User: The target is a bacterial NlpC/P60 domain-containing protein.

Target sequence: MIRVIPQRDGRFLLEPLKPKKPANSVSRPTSQLDNRKDQPSSGQGYNKFEPWNFSELIMDRARGYCGARYSRGSSLAFSSATDCSGFVQYIYQGFKMDLPRSSAEQAQVGRVVTQSMDFSKMLPGDLLFFRRGGRHVGHAGIYLGEGKMIHASNHRNGVTITDLREPYYQGTFVVAKRVFEVKYGK

Starting minibinder: MSIEELLRKIVKEGAPKINNPIDIVKYALKKVKKLGDKKLVEQTYAYTFEVFGLFAEEKEKLQ

The two are predicted to dock like this:
Amino acid sequence: MIRVIPQRDGRFLLEPLKPKKPANSVSRPTSQLDNRKDQPSSGQGYNKFEPWNFSELIMDRARGYCGARYSRGSSLAFSSATDCSGFVQYIYQGFKMDLPRSSAEQAQVGRVVTQSMDFSKMLPGDLLFFRRGGRHVGHAGIYLGEGKMIHASNHRNGVTITDLREPYYQGTFVVAKRVFEVKYGK
Amino acid sequence: MSIEELLRKIVKEGAPKINNPIDIVKYALKKVKKLGDKKLVEQTYAYTFEVFGLFAEEKEKLQ
């Protein structure tokens, strides 16, 4: 089981828990007189997992809303439409990670990944922030990897996947933020 | 049937043939989506961490 532990800086720590031994293991017939009981076998299931990345679920949930309508001030929590930061908030809320409502506030939580559009530093699930018609953060999206972002774009496109190599996004980029990490095997 | 009971049944069914916790959640989502209840799908995402725990328990039993 993974616990979600909010941090003071607005990040979320995902902590995998080891499986507990069954309460009835002592009562099994094989427990007679044999002090060589296989105690480690009850913990081995955890070590059998292939490598996994929690951001795959974030991306899976986000992709499920492609085509949703854009409306300023809307959220998928309360309507069929959303704005940029409402979309980000709603996707993360599905995993009990509570983000602030506005893109400007969202840009202030978590750790800085990069302030330039450097894909080698970004990971899927990172939050991306942009200017929109001004000097301040006014747009937000979720990085999907491979230079792609999912976001509630505008009234014409709604929730869509955008290639970040487009000049507009290159020219308006402010910062990438990472709001969760997995504390596994530290 | 509660969401917890439903997810436990689904994980027990899927665990023998699935090898990571992300894929078991995707399996559960596929099963729950067939029920046509959007609230259950949202609950399944919200129970991701419980599904991971159920999966680990089922994998221990399969050794």
């Amino acid at each position: 089981m993974i616990r979600v532990i909010p941090q003071r800086d607005g990040r979320f720590l995902l902590e995998p828990l080891k499986p507990k031994k069954p309460a009835n293991s002592v009562s099994r017939p094989t427990s007679q007189l044999d002090n060589r009981k296989d105690q480690p076998s009850s913990g081995q299931g955890y070590n059998k997992f292939e490598p996994w990345n929690f951001s795959e679920l974030i991306m899976d949930r986000a992709r499920g809303y492609c085509g949703a309508r854009y409306s300023r001030g809307s959220s998928l929590a309360f309507s069929s439409a959303t704005d940029c930061s409402g979309f980000v908030q709603y996707i993360y809320q599905g995993f009990k990670m509570d983000l602030p409502r506005s893109s400007a506030e969202q840009a202030q939580v978590g750790r800085v990944v990069t302030q330039s559009m450097d894909f080698s530093k970004m990971l899927p699930g990172d939050l991306l922030f942009f200017r929109r018609g001004g000097r301040h953060v006014g747009h937000a999206g979720i990085y999907l990897g491979e230079g792609k972002m999912i976001h509630a774009s505008n009234h014409r496109n709604g929730v869509t996947i955008t290639d970040l190599r487009e000049p507009y996004y290159q020219g308006t980029f402010v910062v990438a933020k990472r709001v969760f990490e997995v504390k596994y095997g530290k | 049937m509660s969401i917890e009971e439903l997810l436990r049944k689904i994980v027990k069914e899927g665990a023998p043939k699935i090898n990571n916790p992300i894929d078991i959640v995707k399996y559960a989502l596929k099963k729950v989506k067939k029920l046509g209840d959007k609230k259950l799908v949202e609950q399944t995402y919200a129970y991701t961490f419980e599904v991971f725990g159920l999966f680990a328990e089922e994998k221990e039993k399969l050794q």

All structures here are modelled, so every binding effect is a prediction, not a measurement.

Binder Phe55 rests against target Phe49. Would you expect p.Phe55Ser to destabilise the complex?

Advisor: Yes, severe destabilisation is predicted, with no reliable binding pose. Small, polar serine probably cannot replace the aromatic packing.

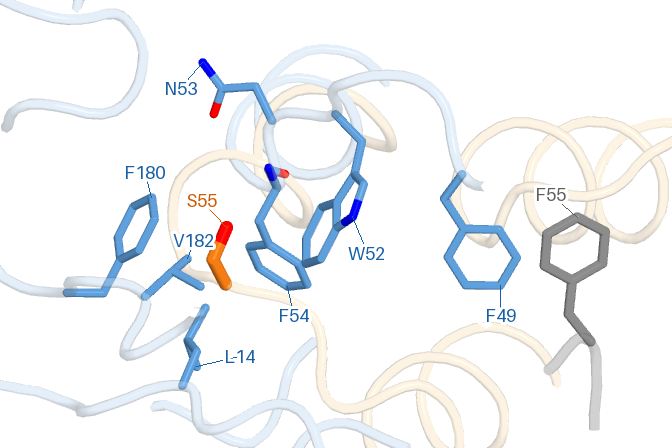
Overlay of p.Phe55Ser on the earlier pose near target Phe49 and Trp52, with the old side chain gray, the new orange and target residues blue. The close-ups each come from a single predicted structure, whose polar contacts are dashed; the text counts only contacts that most of the models share.

User: Binder Tyr45 hydrogen-bonds to target Asp60 and lies against Arg61 and Phe95. How would affinity compare with p.Tyr45Lys?

Advisor: Predicted affinity is far lower, and the binder's placement becomes uncertain. Lysine removes the ring and may bring positive charge too near target Arg61.

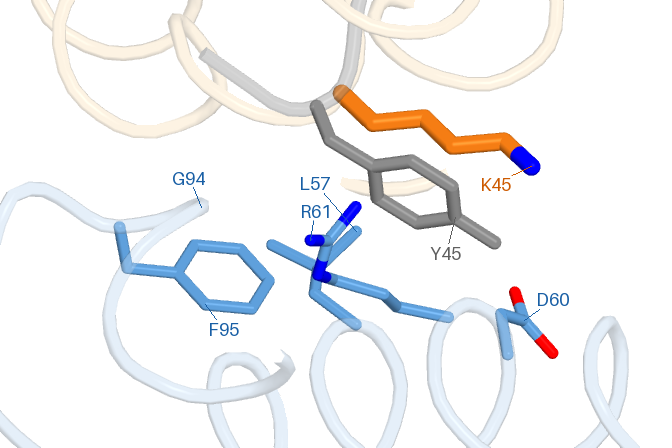
p.Tyr45Lys beside target Asp60, Arg61 and Phe95.

User: I only have budget for improvements. Does p.Gln63Glu qualify? Binder Gln63 just grazes target Lys48.

Advisor: It doesn't; predicted binding is flat. Glu63 finds no lasting partner, suggesting this terminal position matters little, although binder Asn20 gains contact with target Trp52, and binder Ile22 with target Phe54.

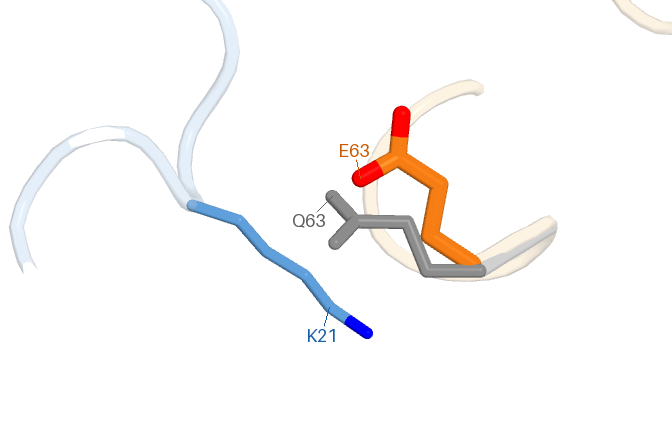
p.Gln63Glu near target Lys21, with the old binder overlaid on the new pose.

User: Binder Phe49 sits among target Ile2, Val4, Leu14 and Phe54. Binder Ala56 and Glu60 brush target Phe49 and Pro19, respectively. Would p.Phe49Ile + p.Ala56Leu + p.Glu60Leu destabilise the complex?

Advisor: Yes, it is likely destabilised. Ile49 keeps only target Ile2, Leu56 reaches target Leu17 and Phe49, and Leu60 skims target Lys48. Target Phe95 exchanges binder Tyr45 for Thr48. An underfilled hydrophobic pocket at binder position 49 is a plausible cause, but that mutation isn't isolated.

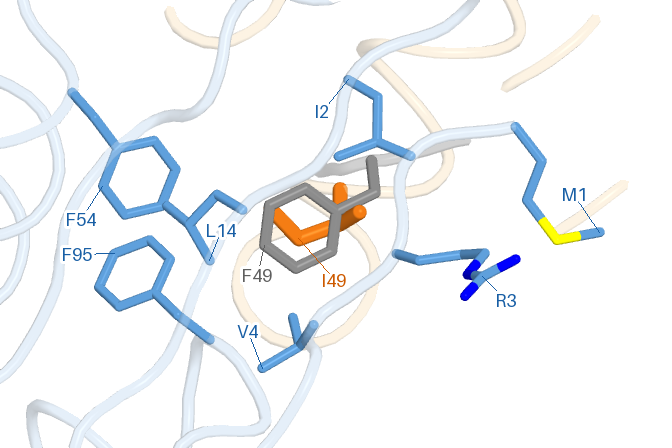
p.Phe49Ile among target Ile2, Val4, Leu14 and Phe54.

User: Imagine p.Glu4Lys + p.Lys33Arg + p.Phe49Tyr. Binder Glu4 and Lys33 have no persistent target contacts, while binder Phe49 occupies that pocket. How would affinity compare?

Advisor: Predicted affinity is higher, making this the incumbent. The pose shifts. Binder Tyr49 trades target Leu14 for Phe95 and Lys96, hydrogen-bonding to the Phe95 backbone. Binder Arg33 forms a salt bridge with target Asp60, Thr48 meets target Phe95, and Lys4 stays unengaged. Either new polar interaction could help; this step cannot separate them.

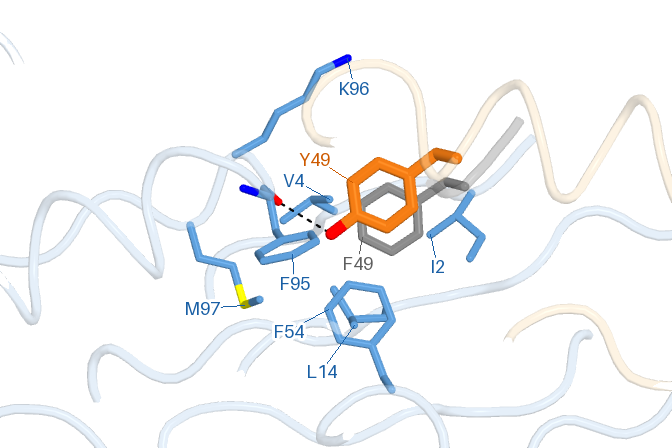
p.Phe49Tyr among target Ile2, Phe54, Phe95 and Lys96.

User: Is p.Asn20Gly + p.Gly53His + p.Lys59Gln worth my budget? Binder Asn20 and Lys59 lack consistent target contacts, and Gly53 only skims target Met1.

Advisor: No, predicted binding falls sharply, leaving no dependable pose. The old contacts don't explain this. Glycine might loosen the binder's loop, or histidine might crowd the interface.

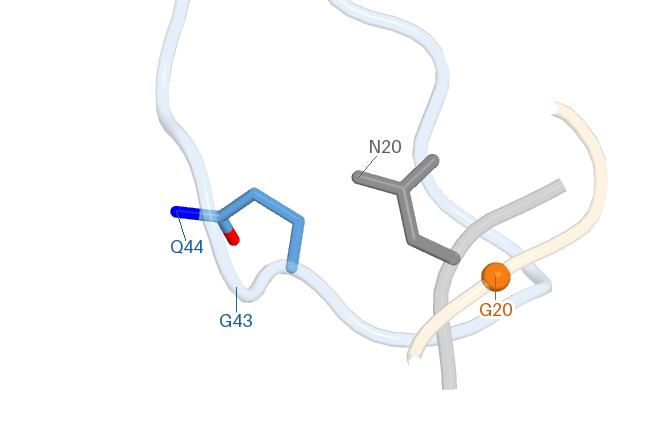
p.Asn20Gly overlaid on the earlier pose near target Gly43 and Gln44.

User: Binder Tyr49 fills its pocket and bonds to the target Phe95 backbone. Would reverting it alone, p.Tyr49Phe, destabilise the complex?

Advisor: Yes, modelled stability drops. The ring regains target Leu14 but loses Phe95 and Lys96. Backbone hydrogen bonds from binder Phe49 to target Ile2 and binder Ala46 to target Gly94 apparently don't compensate. This isolates tyrosine's benefit, probably its hydroxyl anchoring the ring.

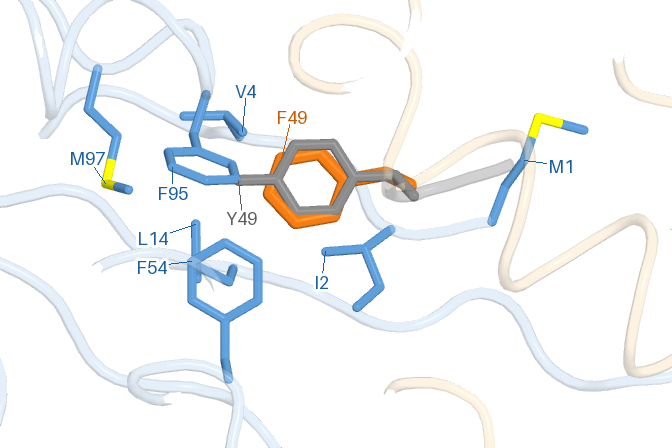
p.Tyr49Phe among target Ile2, Leu14, Phe54 and Phe95.

User: Binder Tyr45, Thr48 and Tyr49 all touch target Phe95, and Tyr45 also hydrogen-bonds to target Asp60 and the Arg61 backbone. How would p.Tyr45Asp + p.Thr48Leu + p.Tyr49Met compare?

Advisor: Expected affinity is much lower, with no settled placement. Losing both rings probably strips away packing, and aspartate may repel target Asp60, though individual effects are unresolved.

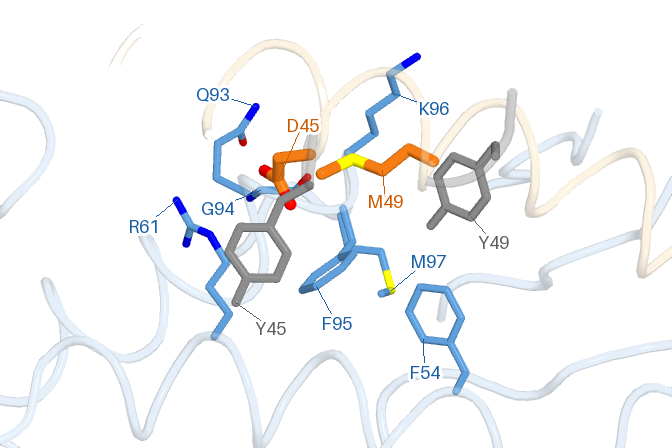
p.Tyr49Met and p.Tyr45Asp overlaid on the earlier pose near target Phe54, Arg61 and Phe95.

User: Binder Ile22 contacts target Asn53, Phe54, Glu56 and Leu57. Binder Glu42 forms a salt bridge with target Arg61 and hydrogen bonds with Tyr65 and Tyr90, while binder Tyr49 holds the pocket. Does p.Ile22Leu + p.Glu42Asp + p.Tyr49Ile qualify as an improvement?

Advisor: It doesn't; predicted binding plunges and no convincing pose emerges. Aspartate may be too short for glutamate's partners, and isoleucine lacks tyrosine's ring and hydroxyl. Any of the mutations could contribute.

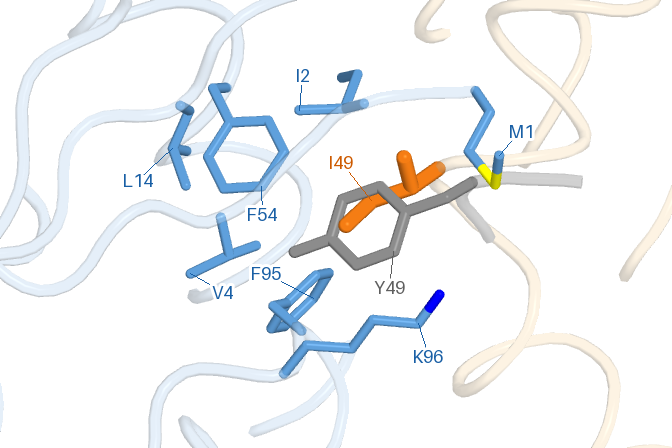
p.Tyr49Ile near target Ile2, Val4 and Phe95.

User: Binder Phe52 nestles against target Ile2, Phe54 and Leu57. Would p.Phe52Tyr destabilise the complex?

Advisor: Yes, drastically in the prediction, which no longer places the binder reliably. This greasy site probably lacks room or a bonding partner for the hydroxyl, unlike the pocket around binder Tyr49.

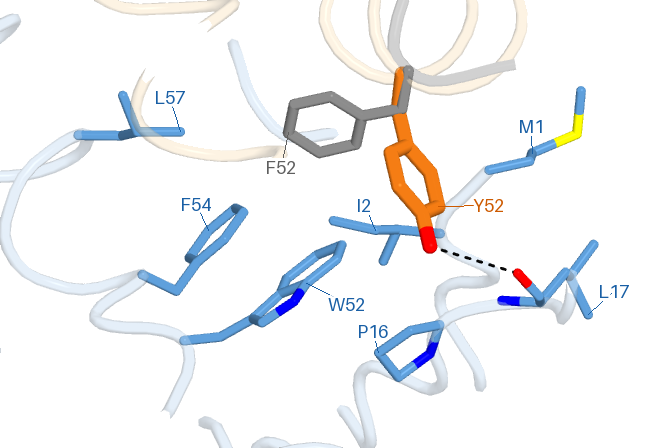
p.Phe52Tyr among target Ile2, Trp52, Phe54 and Leu57.

User: Imagine p.Glu42Gln + p.Phe52Arg + p.Phe55Ile. Binder Glu42 and Phe52 have the partners just described, while Phe55 currently has no stable target contact. How would affinity compare?

Advisor: It is predicted to be far lower, without a credible pose. Burying arginine among hydrophobic residues is likely costly, and glutamine cannot form the salt bridge, but the blame can't be apportioned.

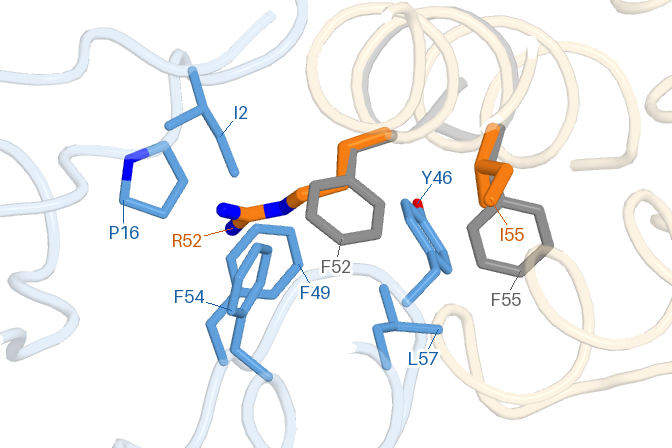
p.Phe52Arg and p.Phe55Ile overlaid on the earlier pose near target Phe49, Phe54 and Leu57.

User: Binder Tyr45 still hydrogen-bonds to target Asp60 and Arg61, and leans on Arg61 and Phe95. Does p.Tyr45Phe earn a place in my budget?

Advisor: It does; predicted binding goes up, and this becomes the incumbent. Binder Phe45 gives up the hydrogen bonds but lies against target Asp60, Arg61 and Phe95. Given the lysine result, the ring seems to be what counts. The hydroxyl's bonds may not repay the cost of shedding water.

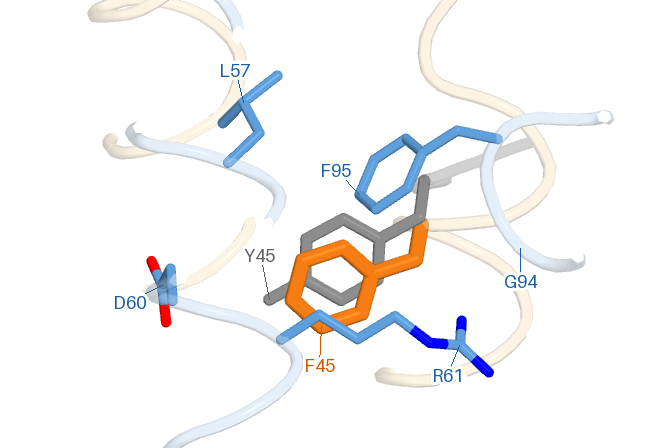
p.Tyr45Phe beside target Asp60, Arg61 and Phe95.

User: Binder Ile22 now touches target Trp52, Asn53, Phe54, Glu56 and Leu57. Would p.Ile22Val destabilise the complex?

Advisor: No, the complex is likely stabilised, so this takes over as incumbent. Val22 keeps target Trp52, Glu56 and Leu57, while binder Pro21 and Lys59 gain contact with target Phe49. The smaller side chain may let its neighbours settle closer.

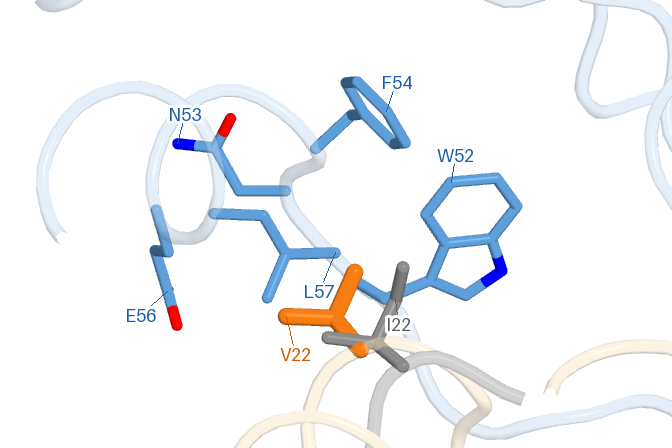
p.Ile22Val beside target Trp52, Glu56 and Leu57.

User: Binder Glu42 pairs with target Arg61, Phe45 lies against target Phe95, and Phe52 contacts target Ile2, Trp52, Phe54 and Leu57. How would p.Glu42Arg + p.Phe45Leu + p.Phe52Glu compare?

Advisor: Predicted affinity is far lower, and the pose is undetermined. Arginine would face target Arg61, leucine removes a ring, and glutamate puts charge in a hydrophobic site. Each is a plausible cause.

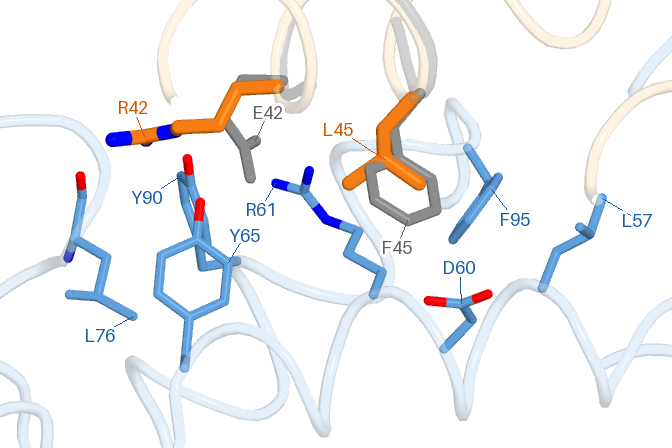
p.Phe45Leu and p.Glu42Arg overlaid on the earlier pose near target Arg61, Tyr65 and Phe95.

User: Binder Thr48 touches target Phe95. Does p.Thr48Ile qualify for my budget?

Advisor: It doesn't; predicted binding goes down. Ile48 adds target Leu57, but binder Phe45 loses target Asp60 and binder Phe52 loses target Trp52. The extra bulk probably nudges those rings out of position.

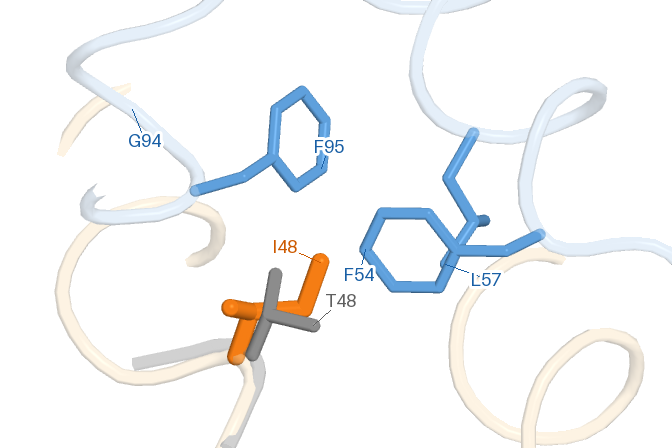
p.Thr48Ile beside target Leu57 and Phe95.

User: Binder Ala56 lightly brushes target Phe49. Would p.Ala56Met destabilise the complex?

Advisor: No, stability likely stays about the same, and the incumbent stands. Met56 reaches target Tyr46 and Phe49, but that packing may only offset the cost of restraining a flexible side chain.

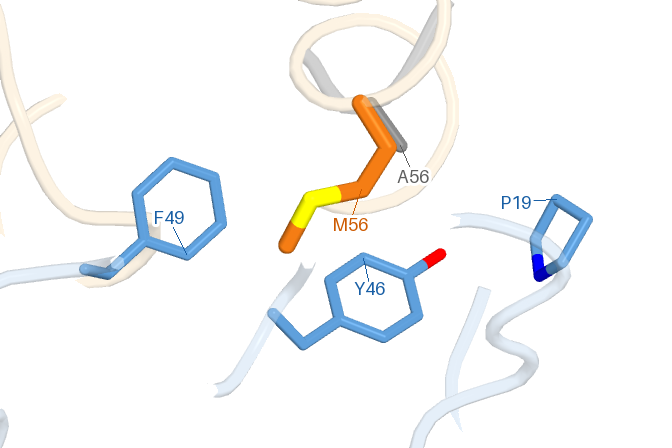
p.Ala56Met near target Pro19, Tyr46 and Phe49.

User: Imagine p.Ala56Gly instead, at that same light contact. How would affinity compare?

Advisor: Predicted affinity is much lower, with no trustworthy pose. So slight a contact hardly explains it. Alanine and methionine both favour helices, so glycine may weaken the binder's third helix, which carries its aromatic anchors.

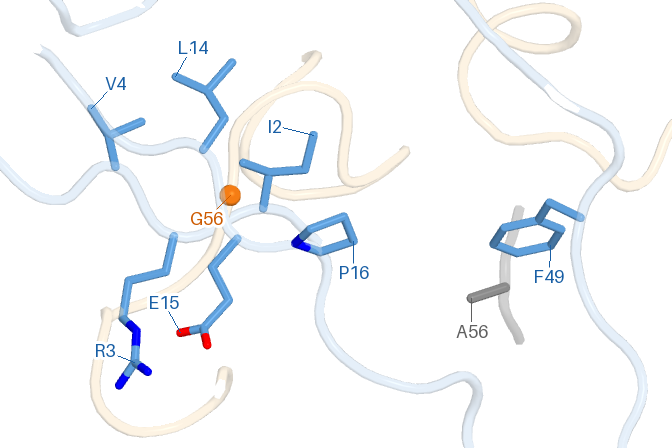
p.Ala56Gly overlaid on the earlier pose near target Pro16 and Phe49.

User: Which design is best overall?

Advisor: The one carrying p.Glu4Lys + p.Ile22Val + p.Lys33Arg + p.Tyr45Phe + p.Phe49Tyr. It is predicted to bind far better than the start, with a confidently modelled interface.

Final sequence: MSIKELLRKIVKEGAPKINNPVDIVKYALKKVRKLGDKKLVEQTFAYTYEVFGLFAEEKEKLQ

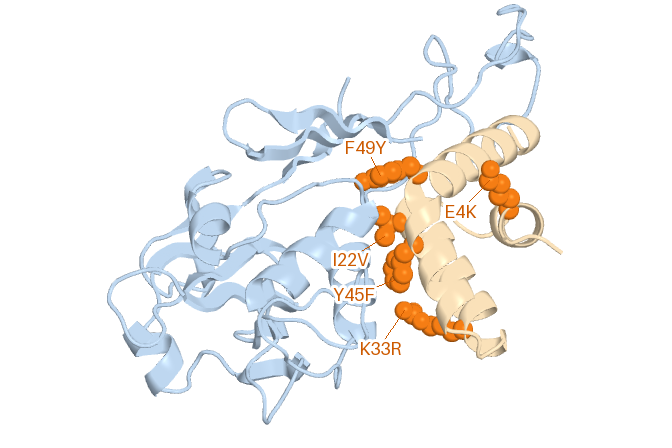
The final complex, with the target pale blue, the binder pale orange and side chains that differ from the start as orange spheres.

User: What does this target want from a binder?

Advisor: The predictions favour aromatic anchors along the binder's third helix: Phe45 against target Arg61 and Phe95, Tyr49 bonding to the target Phe95 backbone, Phe52 among target Ile2, Trp52, Phe54 and Leu57, and Phe55 against target Phe49. A hydroxyl is favoured at binder position 49, but not at 45 or 52.

Nearby, they favour modest side chains, Val22 and Thr48, and a helix former at binder position 56. The best model also pairs binder Lys26, Arg33 and Glu42 with target Glu56, Asp60 and Arg61, respectively, though none of these salt bridges is tested alone.

The predictions argue against replacing the rings with small or charged residues, adding bulk at binder position 48, or placing glycine at 56. Extra contacts alone do not ensure better predicted binding.